Interviewer: What is the target, and where does the minibinder sit?

Designer: It is endoribonuclease YbeY from Candidatus Kuenenbacteria. The site spans a helix and neighboring strands with exposed aromatic side chains, bordered by charged residues. All structures and binding effects here are predictions from computer models, not measurements.

Interviewer: The target sequence is: MIAIANHTHYQVPHKLVKTVLNKSCRVLKIKATELSVVFVTSAEIRKLNQTYRRQDKPTDVLSFVYCYKRGTLDGEIIICYKLTQRNAEKYRQSVNQEISRLLVHSLLHLIGYDHKETCSAKKMEALENKLINL

The starting binder, our first template, is: PSPSARERQKATLRENASMFAAQLFNVADGMPPDVEFTPEDREGFELLQADPEVQEELRRDVWENPPDTGRERLERLEALILAFADRLQ

Co-folded model of the target and the binder:
């Protein structure tokens, strides 16, 4: 089940989040038993980044894997809406395109895809583009 | 280790309990820590992982009988680490 929470004053795209993650999980053969997406302020994500990563700076996304075994995933993706909006403007993309990119990127990190021996930055980027455009 | 070294180990565990809790999930899934450890961090994290009582508490209370949410799992791990620091001799 994909749960969505919003700790900001922005309107967040619930349908997009569920669509992107459900399609990506289907392609990756992942059963997301407890997957949450939380939209937060820059102050909130900075505090989380300091507390759990000892990095005193904002970031556009943080993720926590709580369990990934035999294709079953339990985890959390935390997105800073304001920084995502700024990055979307910087890269001349819609906010929804940038959110989709963060969701796919975070999902691949949660399952350890970037630690696989055959993974290169180019292969990961290609898979991300494929998943974003489903 | 000397009494002052033991107090330093306890302080490291207490000050970094939240970060260590998050890294225990990575290690349980066979992934490396995603944070750069200082030598003091590595020592504290290894003490934590080597303790048989900690391993039994992890198995019983976190992995086999997890709380309802991942945030509650993090909080339980933080509490476990703080309790370990308190009993470290």
């Amino acid at each position: 089940m994909i749960a969505i929470a919003n700790h900001t004053h922005y309107q967040v795209p619930h349908k997009l989040v569920k669509t992107v993650l459900n399609k990506s999980c289907r392609v990756l053969k992942i059963k997301a038993t407890e997957l949450s997406v939380v939209f937060v302020t820059s102050a909130e994500i900075r505090k989380l980044n300091q507390t759990y990563r000892r990095q005193d700076k904002p970031t556009d996304v943080l993720s926590f894997v709580y369990c990934y075994k035999r294709g079953t995933l339990d985890g959390e993706i935390i997105i800073c809406y304001k920084l995502t909006q700024r990055n979307a403007e910087k890269y001349r993309q819609s906010v929804n395109q940038e959110i989709s990119r963060l969701l796919v990127h975070s999902l691949l990190h949660l399952i350890g895809y970037d630690h696989k021996e055959t993974c290169s930055a180019k292969k990961m980027e290609a898979l991300e583009n494929k998943l974003i455009n489903l | 280790p000397s009494p002052s070294a033991r107090e330093r180990q306890k302080a490291t565990l207490r000050e970094n309990a939240s970060m260590f809790a998050a890294q225990l999930f990575n290690v349980a899934d066979g992934m490396p820590p995603d944070v750069e450890f200082t030598p003091e961090d590595r020592e504290g994290f290894e003490l934590l992982q080597a303790d048989p009582e900690v391993q039994e508490e992890l198995r019983r209370d976190v992995w086999e009988n997890p709380p309802d949410t991942g945030r509650e799992r993090l909080e339980r791990l933080e509490a476990l680490i703080l309790a370990f620091a308190d009993r470290l001799q």

What does F25Y do?

Designer: Binder Phe25, in helix 1, rests against target Tyr66. The substitution is computed to be strongly unfavorable, and no reliable binding pose emerges. The added hydroxyl may not fit a snug, nonpolar contact.

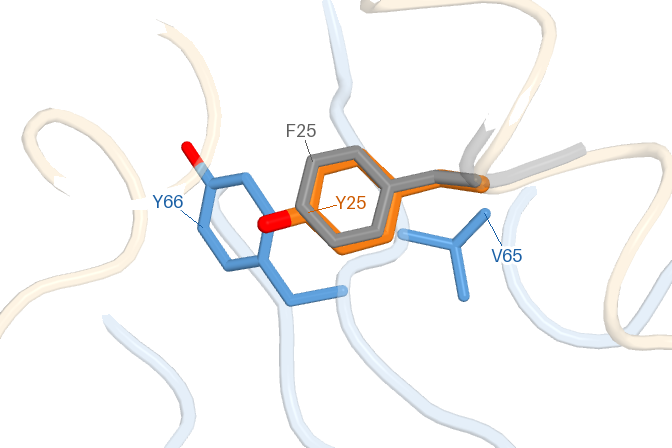
F25Y beside target Val65 and Tyr66, with the old side chain gray, the new one orange and target residues blue. These views use one predicted model apiece and draw its polar contacts as dashes; some don't hold up in repeat predictions, and the text doesn't count them.

Interviewer: And N16E, in the same helix?

Designer: Binder Asn16 lies against target Arg54 and hydrogen-bonds to it. Glutamate is computed to be unfavorable, leaving the binder's placement uncertain. Despite its complementary charge, it may be too long here.

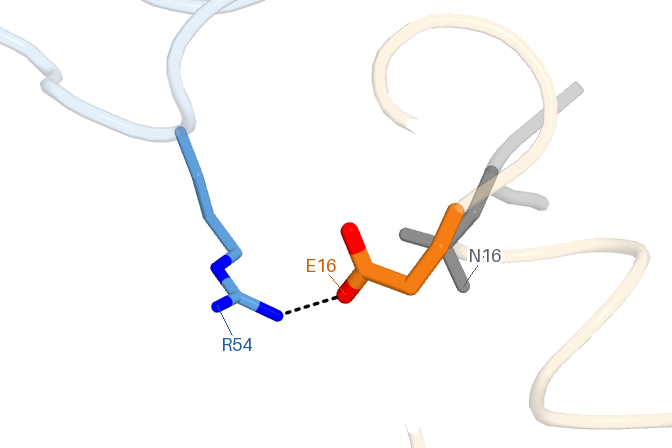
N16E with target Arg54.

Interviewer: What about E36D?

Designer: Glu36, in a binder loop, only grazes target Arg54. Shortening it is computed to be neutral, so the template stays. Aspartate is just as peripheral, although binder Met31 gains contact with target Gly112.

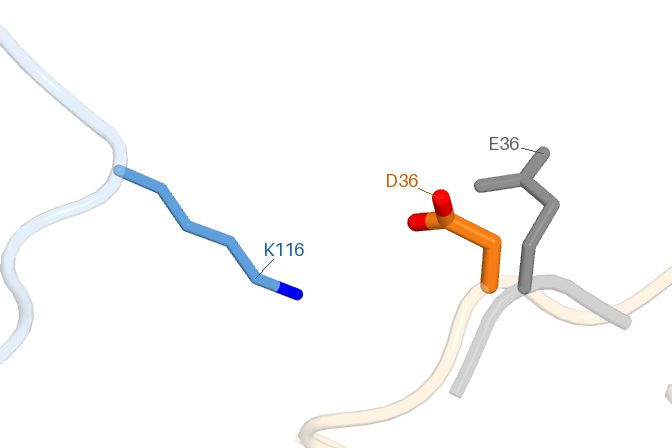
E36D with target Lys116.

Interviewer: How does A22D fare?

Designer: Ala22, in binder helix 1, sits against target Tyr52. This variant is computed to be highly unfavorable and has no dependable pose. Pressing a larger, charged group against an aromatic surface is probably costly.

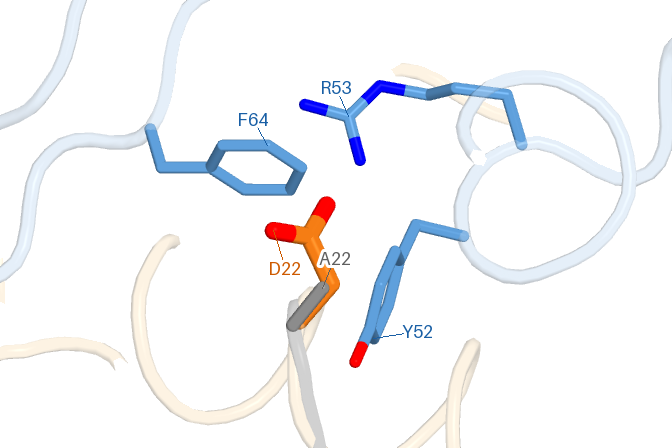
A22D laid onto the template's pose, with target Tyr52, Arg53 and Phe64.

Interviewer: What happens with R71W, in helix 4?

Designer: Binder Arg71 forms a salt bridge with target Glu76. The computed result is essentially unchanged, and arginine stays. Tryptophan contacts target Leu48, Tyr52, Phe64 and Glu76, hydrogen-bonding to the last, which may just repay the lost charge pairing.

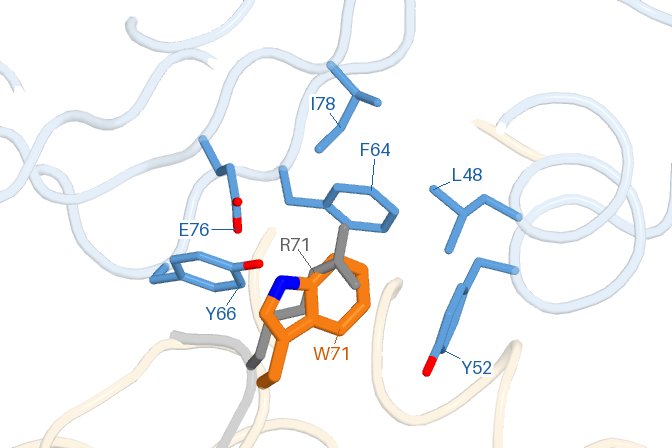
R71W among target Leu48, Tyr52, Phe64, Tyr66, Glu76 and Ile78.

Interviewer: And S18P?

Designer: Ser18, in binder helix 1, touches target Thr51 and Tyr52. Proline is computed to be favorable and joins the template. It keeps both partners, and its compact, nonpolar ring may fit them better. Elsewhere, binder Met31 meets target Gly112 and His115, binder Asp34 hydrogen-bonds to target His109, and binder Glu78 loses its hydrogen bond to target Tyr52.

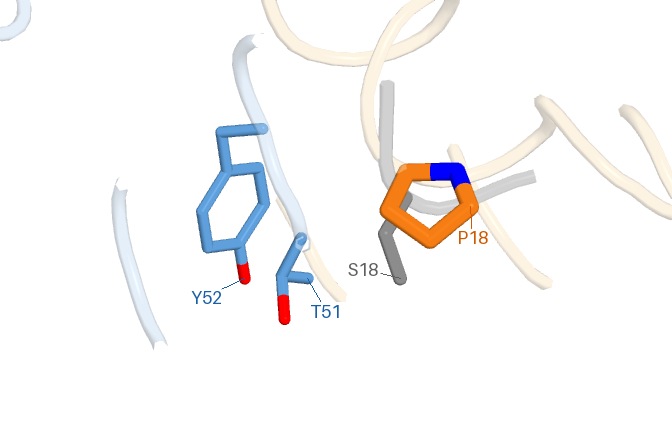
S18P with target Thr51 and Tyr52.

Interviewer: What does P18I do at that position?

Designer: It replaces the ring lying on target Thr51 and Tyr52, and is computed to be strongly unfavorable. No convincing pose results. Since serine and proline both fit, branched isoleucine may be too bulky.

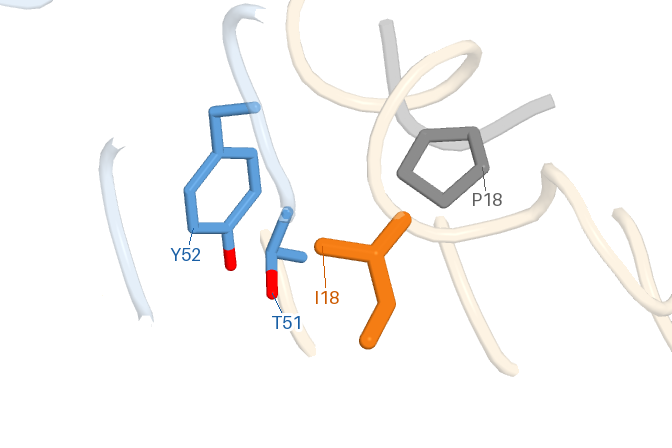
P18I with target Thr51 and Tyr52.

Interviewer: How about R71Y?

Designer: This again removes the arginine paired with target Glu76. Tyrosine is computed to be very unfavorable, with no trustworthy placement of the binder. Tryptophan is tolerated, so charge loss alone cannot explain it; perhaps tyrosine cannot make the compensating contacts.

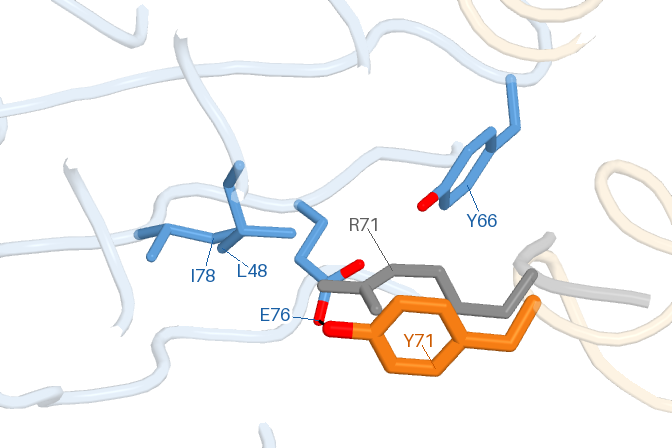
R71Y among target Leu48, Tyr66, Glu76 and Ile78.

Interviewer: And D29N?

Designer: Asp29, in binder helix 1, contacts target Cys67 and Tyr68 and hydrogen-bonds to the latter's backbone. The amide is computed to be strongly favorable and is carried forward. Asn29 lies against target Val65 and Cys67 and bonds to the backbones of both Tyr66 and Tyr68. Unlike aspartate, asparagine donates as well as accepts hydrogen bonds, which likely suits this strand.

Elsewhere, binder Asp34 and Val62 pick up contacts with target Arg53 and Lys69, respectively, while binder Met31 releases target His115 and Asp34 loses its bond to target His109.

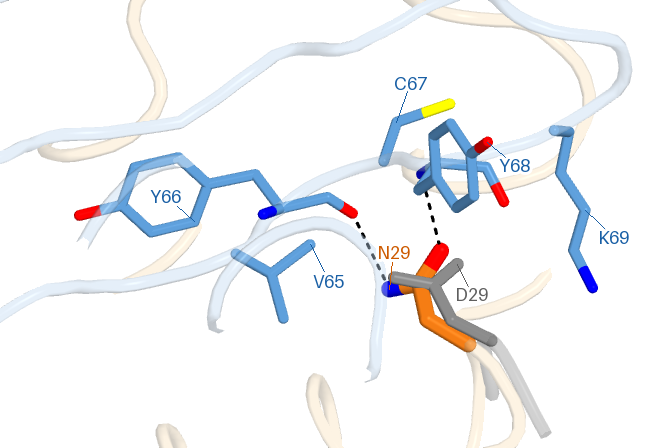
D29N along target Val65, Tyr66, Cys67, Tyr68 and Lys69.

Interviewer: What about D61A/W63N?

Designer: Asp61, in binder helix 3, skims target Tyr66 and Cys67, while Trp63, in the following loop, leans on target Lys69. Together they give a variant computed to be favorable, which becomes the template. Ala61 only brushes target Tyr66, and Asn63 target Cys67. However, binder Val62 moves from target Lys69 to Cys67, and binder Glu64 meets Lys69 and forms a salt bridge with target Arg70. Binder Asn16 loses its packing against target Arg54. The loop may settle better, but neither substitution can be credited alone.

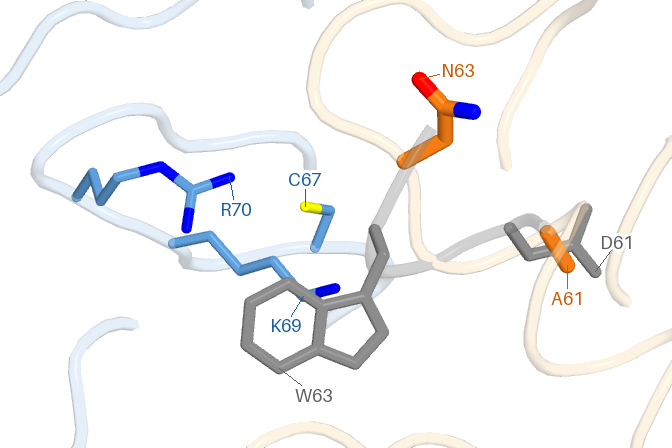
D61A/W63N with target Cys67, Lys69 and Arg70.

Interviewer: How does E64Q compare?

Designer: Binder Glu64 holds those contacts with target Lys69 and Arg70. Glutamine is computed to be neutral and is not kept. It touches target Lys69 and Thr72 and hydrogen-bonds to Arg70, Thr72 and the Lys69 backbone, plausibly offsetting the lost salt bridge.

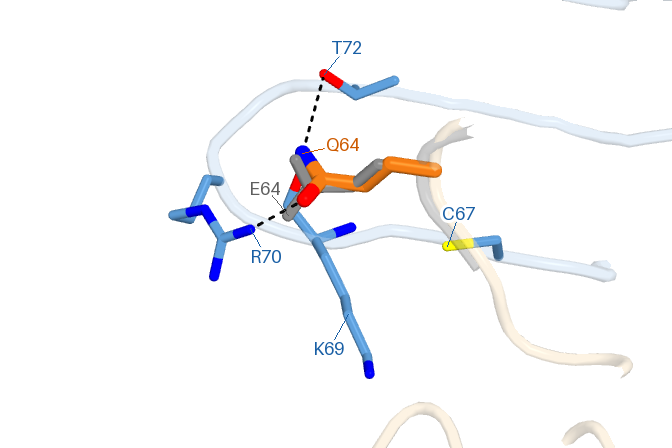
E64Q with target Cys67, Lys69, Arg70 and Thr72.

Interviewer: And E78L, in helix 4?

Designer: In this template, binder Glu78 again hydrogen-bonds to target Tyr52. Leucine makes little computed difference, so glutamate remains. Leu78 has no lasting target contact, while binder Asn16 regains its packing on target Arg54. The lost bond appears dispensable.

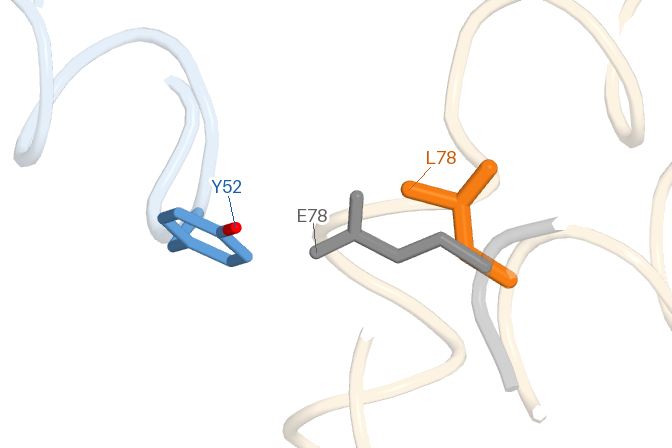
E78L with target Tyr52.

Interviewer: What does P32N do?

Designer: Pro32, in a binder loop, rests on target His115. The variant is computed to be about level with the template, which stands. Asparagine merely grazes target Asp114 and Lys116, suggesting that the proline contact contributes little.

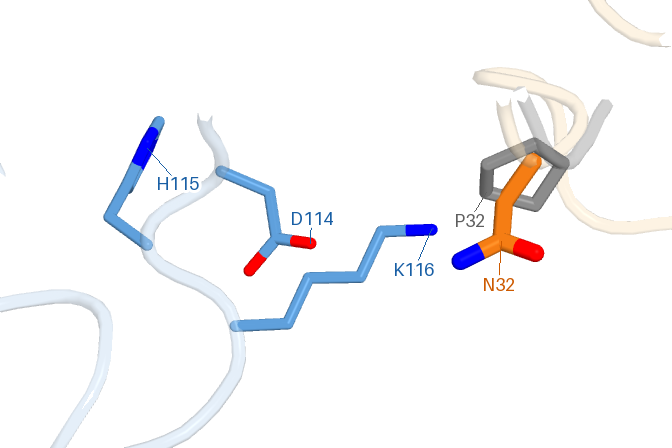
P32N with target Asp114, His115 and Lys116.

Interviewer: And E36P?

Designer: Binder Glu36 now hydrogen-bonds through its backbone to target Arg54. Computed to be neutral, proline is not adopted. The bond persists, which probably explains why the side chain matters so little.

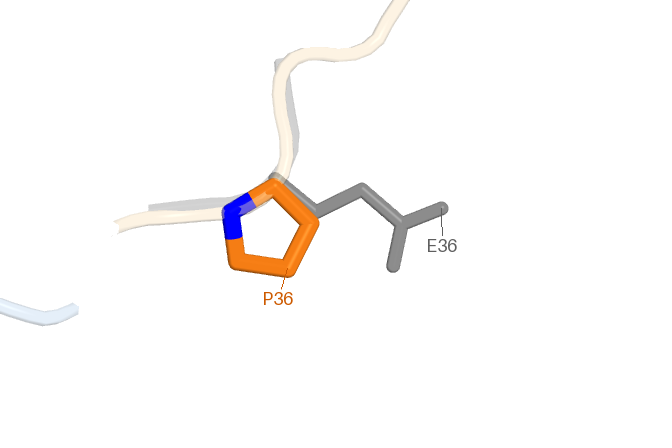
E36P, with no target residue close enough to be drawn.

Interviewer: What happens with R73W?

Designer: Arg73, in binder helix 4, forms a salt bridge with target Asp74. Replacing it is computed to be unfavorable. Tryptophan finds no consistent partner. Binder Glu64 also loses target Lys69 and Arg70, and binder Arg71 loses a hydrogen bond to target Tyr52. A new one between binder Asn63 and target Lys69 apparently cannot compensate.

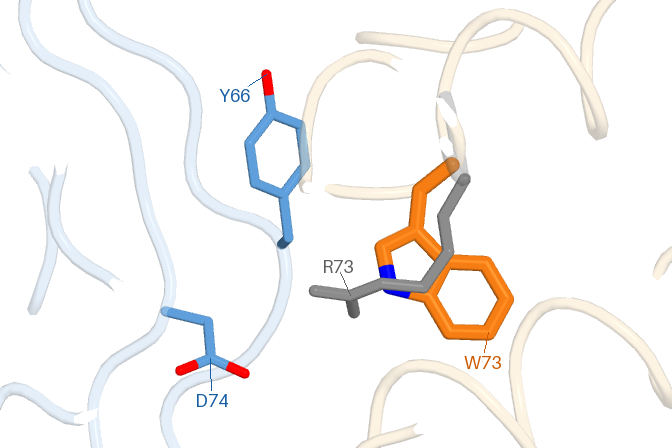
R73W with target Tyr66 and Asp74.

Interviewer: How about F25W?

Designer: Binder Phe25 still lies against target Tyr66. The larger ring is computed to be highly unfavorable. It only skims target Val65 and Tyr66, while binder Val62 loses target Cys67 and binder Glu64 loses target Lys69 and Arg70. As with tyrosine, extra bulk seems to spoil the fit.

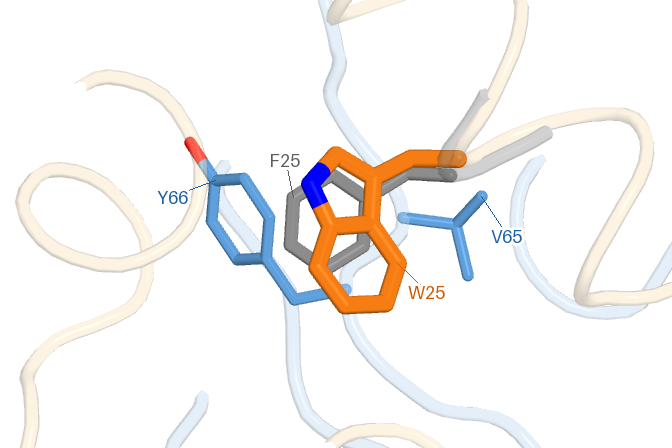
F25W with target Val65 and Tyr66.

Interviewer: And D41L?

Designer: Asp41, in binder helix 2, forms a salt bridge with target Arg54. The computed effect is negligible, and the template is unchanged. Leucine makes no stable target contact, but binder Met19 now reaches Arg54, perhaps balancing the loss.

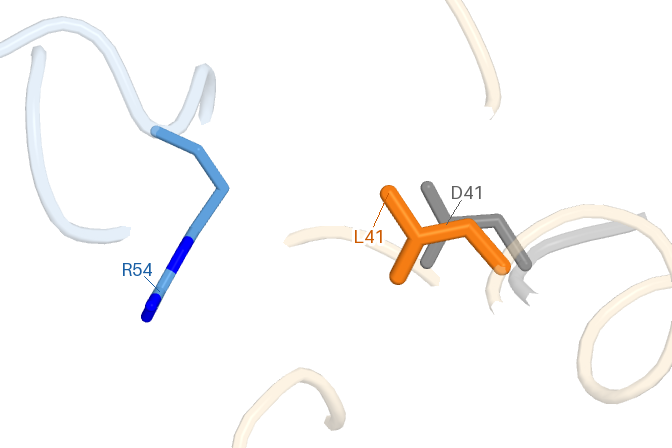
D41L with target Arg54.

Interviewer: Which design is best overall?

Designer: The one carrying S18P/D29N/D61A/W63N. It is computed to be far more favorable than the start, with a confidently predicted interface. Its sequence is: PSPSARERQKATLRENAPMFAAQLFNVANGMPPDVEFTPEDREGFELLQADPEVQEELRRAVNENPPDTGRERLERLEALILAFADRLQ

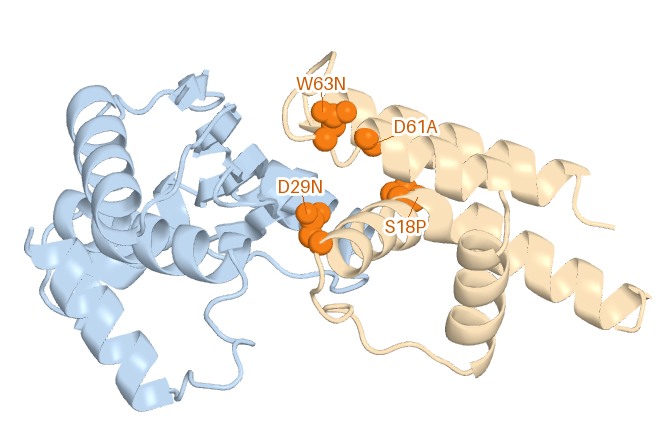
The final complex, with the target pale blue, the binder pale orange and side chains differing from the start as orange spheres.

Interviewer: So what does this target want from a binder?

Designer: The predictions favor a closely fitted helix 1: compact Pro18 against target Thr51 and Tyr52, small Ala22 now beside target Phe64, Phe25 on target Tyr66, and Asn29 bonding to the target strand's backbone. They also favor binder Arg73 opposite target Asp74, and the binder's Ala61 and Asn63 together, with glutamate or glutamine at 64 facing target Arg70. Binder position 71 accepts arginine or tryptophan, while 32, 36, 41 and 78 tolerate the substitutions tried.

In the binder, they argue against glutamate at 16, isoleucine at 18, aspartate at 22, aromatics larger than phenylalanine at 25, tyrosine at 71 and tryptophan at 73.